# A minibinder against an Adhaeribacter QdtA cupin protein

The starting design was a 79-residue minibinder that laid a helix across a hydrophobic face of its target and paired a strand with the target's sheet. The target was a sugar 3,4-ketoisomerase QdtA cupin domain-containing protein from Adhaeribacter, or possibly one domain of it.

Target: MLEPRIWEPEPVLFAADFAGDKNRGYLVSTQQAANLPFTIRRVFWSFGMREDLNKGEHAHRLDQKILVALQGQVVIQTETTQIRQFNLDSPFQALYVPALCWIKLRYSPASILLAFSSTDYAEADYIRNYAEFKQLRQLRNL

Starting design: GEERRELFEIAESIADRLLENPSSEDRQVYLIQFAIIAAMFLKEVGVENAEFELSPNSDNFPEELREVMEQLRELLESQ

A model of the two together, with the target as the first chain:
Amino acid sequence: MLEPRIWEPEPVLFAADFAGDKNRGYLVSTQQAANLPFTIRRVFWSFGMREDLNKGEHAHRLDQKILVALQGQVVIQTETTQIRQFNLDSPFQALYVPALCWIKLRYSPASILLAFSSTDYAEADYIRNYAEFKQLRQLRNL
Amino acid sequence: GEERRELFEIAESIADRLLENPSSEDRQVYLIQFAIIAAMFLKEVGVENAEFELSPNSDNFPEELREVMEQLRELLESQ
Repeated sequence: MLEPRIWEPEPVLFAADFAGDKNRGYLVSTQQAANLPFTIRRVFWSFGMREDLNKGEHAHRLDQKILVALQGQVVIQTETTQIRQFNLDSPFQALYVPALCWIKLRYSPASILLAFSSTDYAEADYIRNYAEFKQLRQLRNL
Repeated sequence: GEERRELFEIAESIADRLLENPSSEDRQVYLIQFAIIAAMFLKEVGVENAEFELSPNSDNFPEELREVMEQLRELLESQ
């Protein structure tokens, strides 16, 4: 039995094994699913993004995400108080992205990104203007 | 090949369980399992550029899921 995780208000890499394998079976990650910090409201997956395209370029007011690179490499730049860079290149690790975290993503060719979101889609939840993002964080003393 | 058909059949089985309107705990497990298996299937058939999204709490979720499964079946049969 896994112990409950304490989720940080900052982006964090954590060990995850959602994918399984031939030897362990593809449906073995039930306990890890139970330990997620939120109920999944959206599941999103992307394939073969061009390496020279920046994806993201936004933050969310409320939405939280868990990101897994099932194949290839996805480089994720996050900004909260500080700018950090995470390199997702293994299906055995995941990145938690909290609300009010600005993200930029760059995909390798043939990469596969799996994402879980904590909220339904709502355009009002997006912050697409960087200056607005910085102002909001400042107003909330973040 | 044989691996892509196996992945499709697993995805179909999980989709059937999701359409049975399971408990919220079971739904979360099945969703994660489905997402992973579908991604592996799409990798196996060689999809190069695609984005897929499911909204399990939407009133449209059964239709969304059936539509995804129809797309997967078409890909399986075109290979």

On binder helix 2, I32, A35 and I36 covered a patch including target F18, W45, L114 and F116, while Q28 hydrogen-bonded to the target backbone. Binder F52 and L54 paired with target W45 and V43. All structures and binding changes here were computed, not measured.

## The binder strand and the middle of helix 2

The first mutant combined M40Y, E51S, S55N and P56K. Binder M40 had rested on target Y26, E51 on target S46 and P56 on target R41, while S55 made little contact. The mutant was predicted to bind about as strongly as the starting design, which remained the baseline. Y40 hydrogen-bonded to the target G20 backbone, N55 met target R42 and K56 paired with target R41, but these contacts brought no evident net benefit.

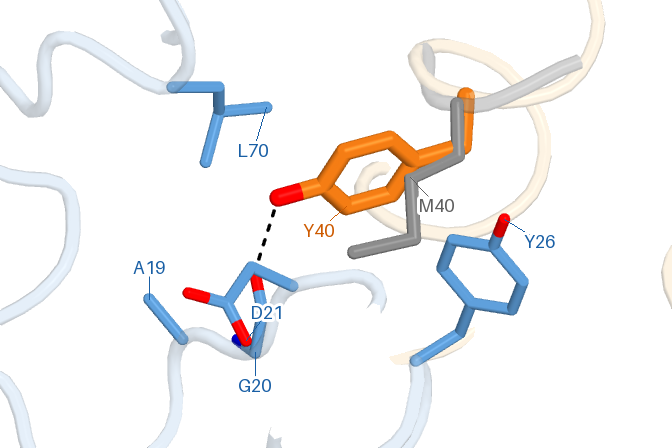
M40Y beside target G20, D21 and Y26, with the old side chain gray, the new one orange and target residues blue. These views use one predicted model apiece and draw its polar contacts as dashes; the text follows the consensus of the predictions, so the two can differ.

A35L and L42I changed an alanine lying against target W45 and L114 and a leucine against target F47. Predicted binding was far weaker than the baseline's, with no reliable placement on the target. Leucine may have been too large at position 35, though neither substitution was tested alone.

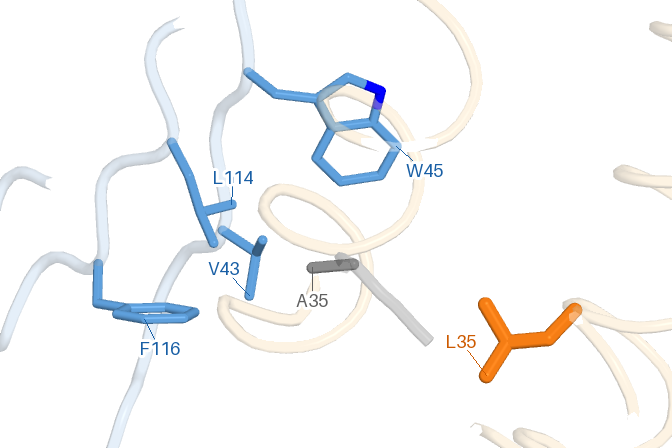
A35L overlaid on the earlier pose, with target V43, W45, L114 and F116.

In the I10E, Q33E and F52W mutant, the replaced isoleucine had lacked a steady partner, the glutamine had touched target L27, and the phenylalanine had paired with target W45. These substitutions yielded a binder predicted to grip more firmly, and it became the baseline. E33 added packing and a hydrogen bond to the backbone of target V28, while W52 kept the pairing and offered a larger ring. Either could have helped.

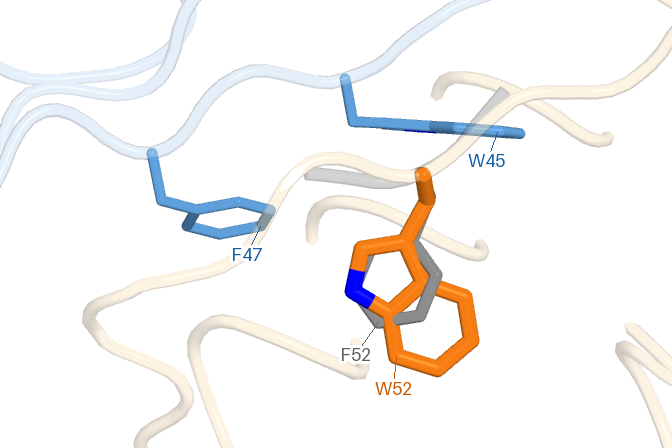
F52W with target W45 and F47.

E6Y, E10A and A35K replaced a salt-bridge partner of target K22, an unengaged glutamate, and the alanine against target W45, L114 and F116. Versus the baseline, the mutant was modelled to bind far more weakly, and no dependable pose emerged. Forcing a long, charged lysine into that hydrophobic patch was a plausible cause.

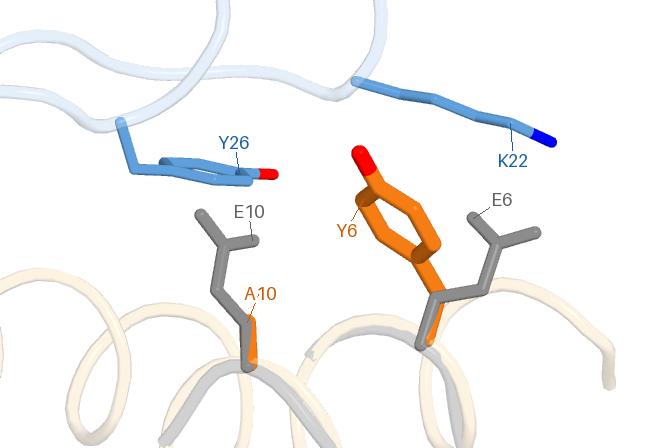
E6Y and E10A overlaid on the earlier pose, with target K22 and Y26.

Next came A39G, E53S and L54S. Binder A39 had only grazed the target, E53 had formed a salt bridge with target R42, and L54 had paired with target V43. Compared with the baseline, the mutant showed essentially no change in predicted affinity and was not kept. The salt bridge disappeared and S54 paired with target R41 instead, suggesting that the strand could compensate by rearranging.

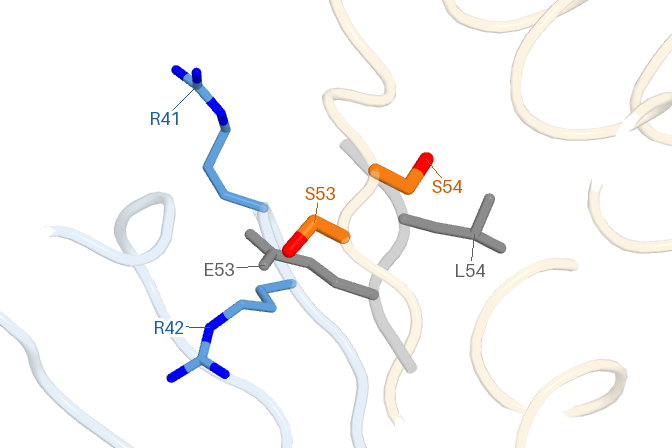
L54S and E53S with target R41 and R42, the old binder overlaid on the new pose.

E6R, K43E, A50V and P56L were made together. Binder E6 had bridged to target K22, K43 had hydrogen-bonded to target Q71, A50 had paired with target F47, and P56 had touched target R41. In short, the prediction was much better binding, and this became the baseline. L56 took over the backbone pairing with target V43 from L54, and W52 left target W45, consistent with the strand sliding by two residues. Replacing proline freed a backbone NH, which may have allowed the shift, although the four substitutions were not separated.

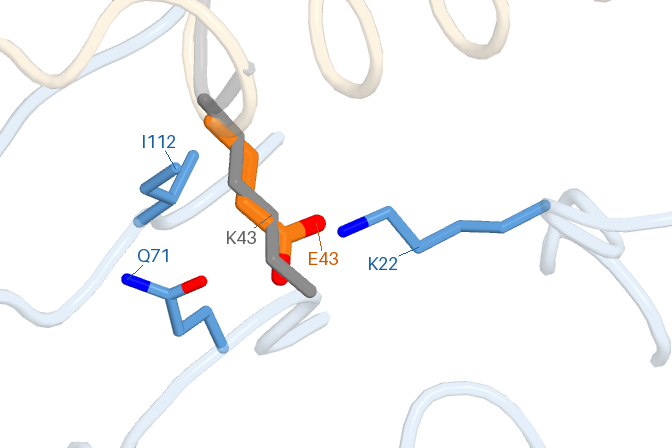
K43E with target K22, Q71 and I112.

## Helix 2 and the surrounding target loops

A39G and M40Y then appeared as a pair. Binder A39 had brushed target W45, L70 and I112, and M40 now lay against target G20. The mutant was predicted to bind more strongly than the baseline and replaced it. Y40 hydrogen-bonded to the backbone of target A19 and G20 and leaned on target K22, plausibly securing that loop through a hydroxyl that methionine lacked. Both substitutions had appeared in neutral mutants, so their value probably depended on context.

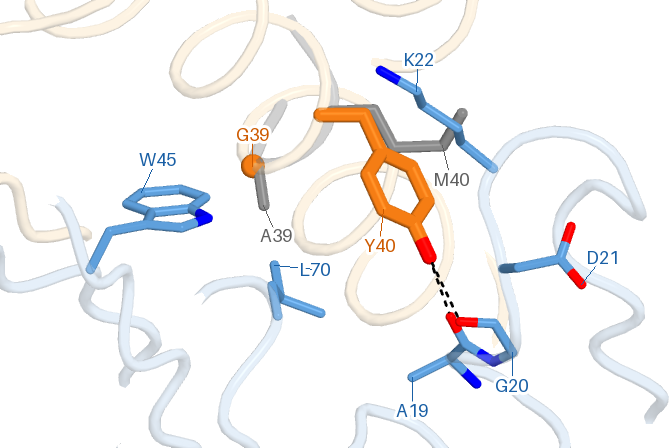
M40Y and A39G with target A19, G20, K22 and W45.

R27E, Q28N and V29L altered adjacent residues. Binder R27 had been scarcely engaged, Q28 had hydrogen-bonded to the backbone of target A33, F38 and I40, and V29 had touched target V28. Computed binding was far weaker than the baseline's, without a credible pose. Asparagine, one carbon shorter than glutamine, may have fallen short of those backbone groups.

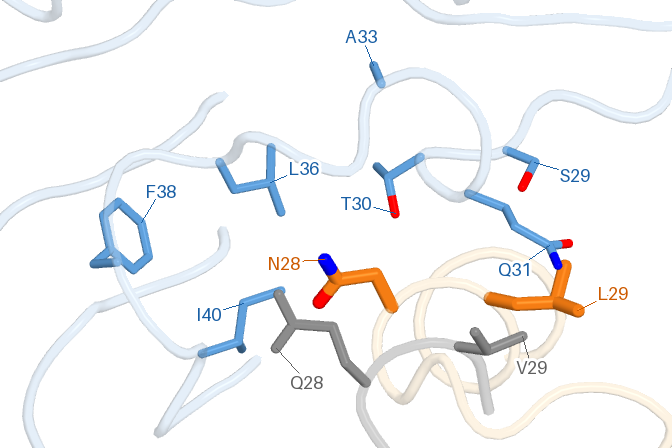
Q28N and V29L with target T30, A33, F38 and I40.

I37V and E53P replaced an isoleucine on target Y26 and the glutamate bridging to target R42. They yielded a binder expected to grip far less firmly, and it could not be placed with confidence. Serine had been tolerated at position 53 on an earlier baseline, so distortion of the strand by proline seemed likelier than the lost charge. The smaller valine may also have contributed.

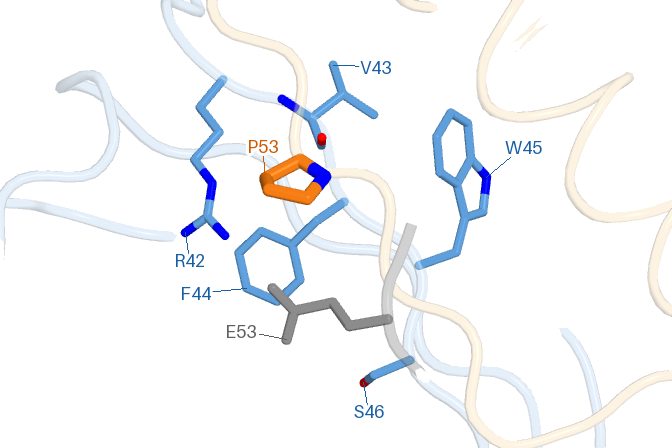
E53P overlaid on the earlier pose, with target R42 through S46.

E10K and E43V removed two glutamates. By now binder E10 hydrogen-bonded to target Y26, and E43 formed a salt bridge with target K22. Against the baseline, this mutant was predicted to bind more weakly. The lysine had no steady partner and the valine retained only packing on target Q71, so losing those polar contacts was the likely cost.

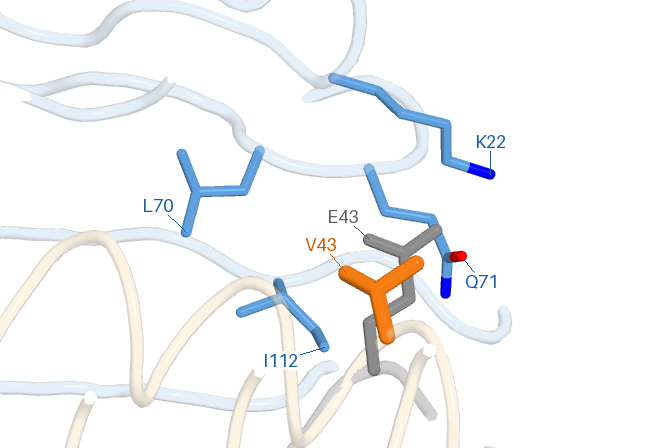
E43V with target K22, L70, Q71 and I112.

Another mutant carried E33Q, A35G, Y40F and W52S. Binder E33 had touched target Y26 and V28, A35 target L114 and F116, Y40 the target A19 and G20 backbone, and W52 target F47. Relative to the baseline, it showed a large loss of predicted affinity. S52 paired with target W45, but G35 lost the alanine's packing and F40 lost the tyrosine's hydrogen bonds. The missing methyl and hydroxyl may both have mattered.

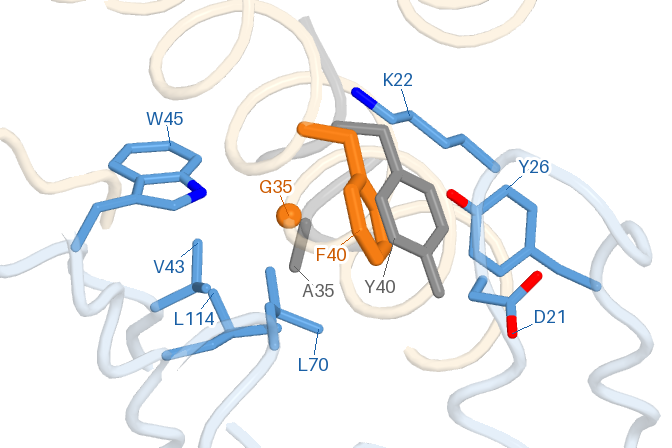
Y40F and A35G with target K22, Y26, W45 and L114.

Q28R, I36M and Y40Q changed two residues that hydrogen-bonded to the target backbone, plus an isoleucine against target F18, A19 and Y26. The prediction, briefly, was much worse binding. The pose shifted: R28 merely touched target A33, M36 lay on target Y26 and L70, and Q40 had no lasting contact. The helix had probably lost its anchors at both ends.

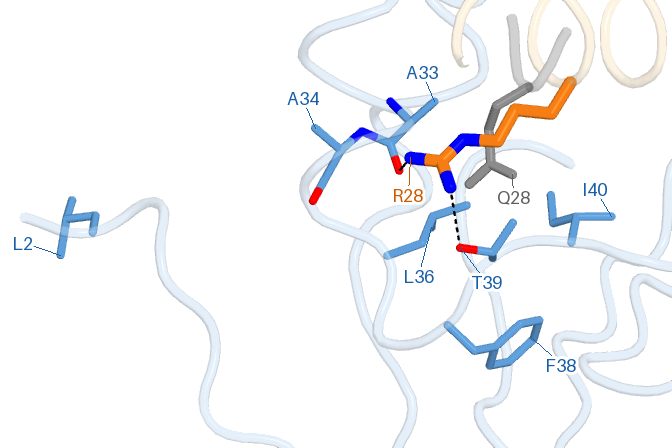
Q28R with target A33, F38, T39 and I40.

## The surface around target Y26, V28 and I40

E33L and I36T replaced the glutamate on target Y26 and V28 and the isoleucine on target F18, A19 and Y26. The mutant was predicted to bind far less strongly than the baseline and had no trustworthy pose. A small, polar threonine may have covered target F18 poorly, though the leucine's share was unknown.

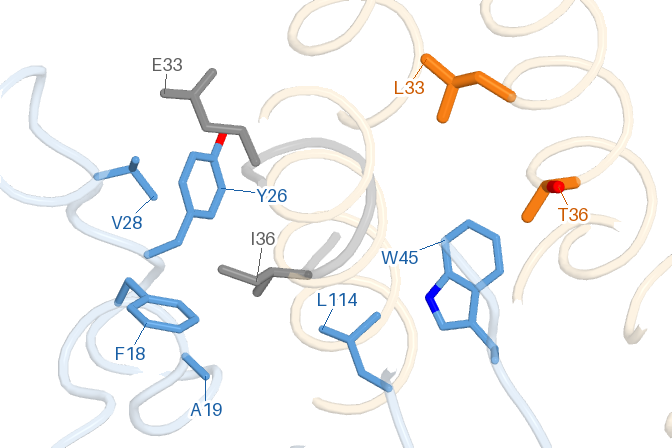
I36T and E33L overlaid on the earlier pose, with target F18, A19, Y26 and V28.

Y40E and L42I altered the tyrosine holding target A19 and G20 and the leucine against target W45 and F47. Modelled binding was far weaker than the baseline's. E40 gained a salt bridge to target K22 and a hydrogen bond to target Y26, while I42 made no steady contact. The new polar contacts apparently could not replace the tyrosine's backbone bonds and the leucine's packing.

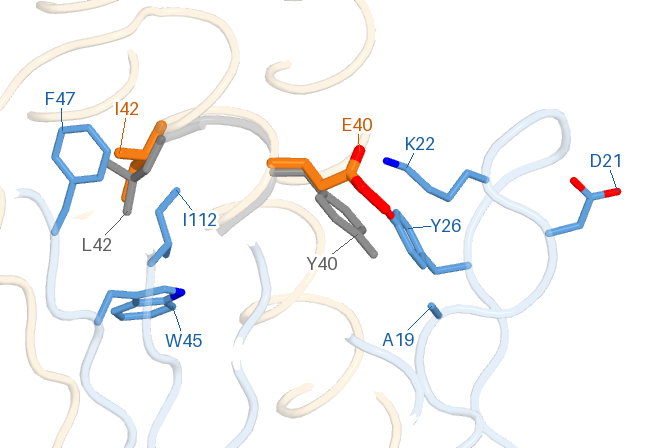
Y40E and L42I with target K22, Y26, W45 and F47.

L31Y, I32T, G39Y and N49W came as a set. Binder L31 had rested on target I40, and I32 among target F18, V28, A33, I40 and F116, whereas G39 and N49 had made only glancing contact. The resulting binder was predicted to grip far less firmly, with no convincing placement. Threonine in the hydrophobic pocket or crowding by the new rings could have explained this.

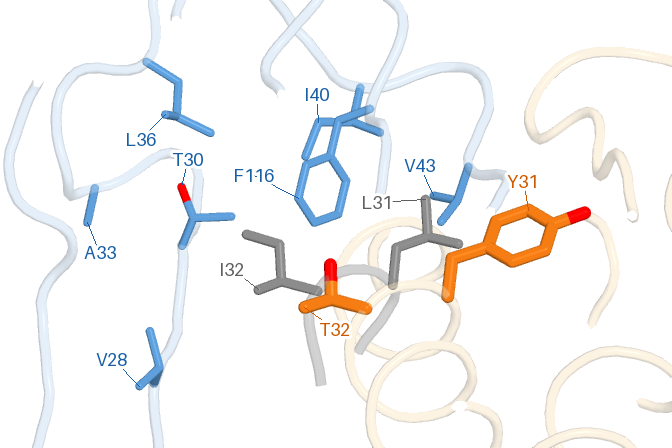
I32T and L31Y with target V28, A33, I40 and F116.

E33A and I37T shortened two side chains that had lain against target Y26. Next to the baseline, the mutant was computed to bind far more weakly, and its position was uncertain. Reduced packing around that tyrosine was a reasonable explanation.

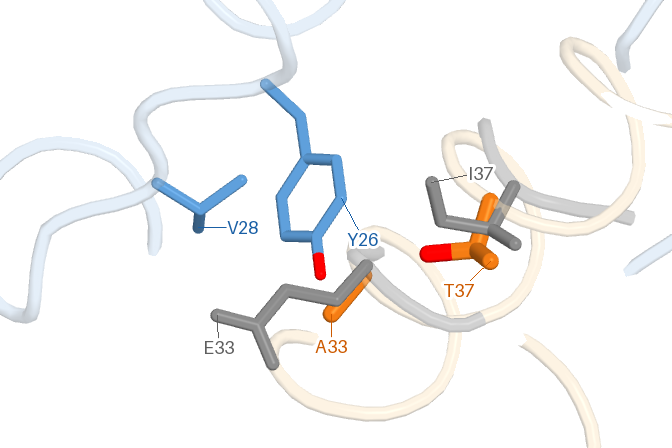
E33A and I37T overlaid on the earlier pose, with target Y26 and V28.

L31V and E33D trimmed the leucine on target I40 and the glutamate on target Y26 and V28. Compared with the baseline, the mutant showed a large drop in expected affinity. V31 touched target V43 instead, D33 kept only target V28, and binder Q28 lost its hydrogen bonds to target A33 and F38. Side-chain length seemed to matter even with the chemistry preserved.

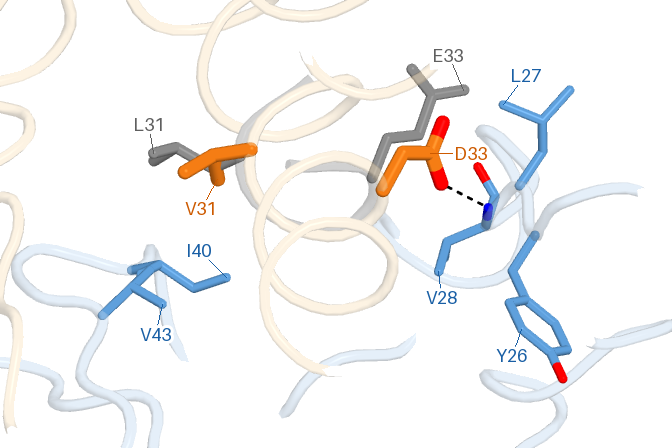
E33D and L31V with target Y26, V28, I40 and V43.

## The whole interface

The best design carried E6R, I10E, Q33E, A39G, M40Y, K43E, A50V, F52W and P56L. It had a confidently modelled interface and was predicted to bind far better than the start.

Final design: GEERRRLFEEAESIADRLLENPSSEDRQVYLIEFAIIAGYFLEEVGVENVEWELSLNSDNFPEELREVMEQLRELLESQ

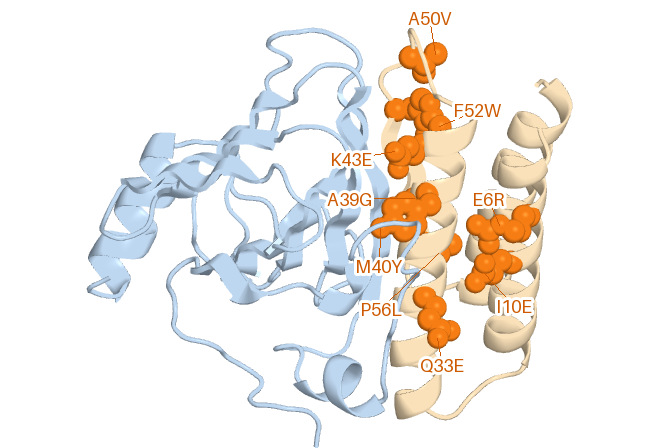
The final complex, with the target pale blue, the binder pale orange and side chains that differ from the start as orange spheres.

The predictions favored a closely fitted hydrophobic helix: binder L31, I32 and I36 over target I40 and F18, a small A35 against target L114 and F116, I37 on target Y26, and L42 on target W45 and F47. Around this core, they favored binder Q28 and Y40 for hydrogen bonds to the target backbone, E10 and E33 beside target Y26, and acidic E43 and E44 near target K22. The binder strand tolerated more side-chain variation, and in the best design L54, L56 and S58 paired with target W45, V43 and R41.

Because substitutions always came in groups, individual cautions remained inferences. The predictions disfavored mutants that resized binder position 35, shortened 28, 31, 33 or 37, made 32 or 36 polar, put isoleucine at 42, or placed proline within the paired strand.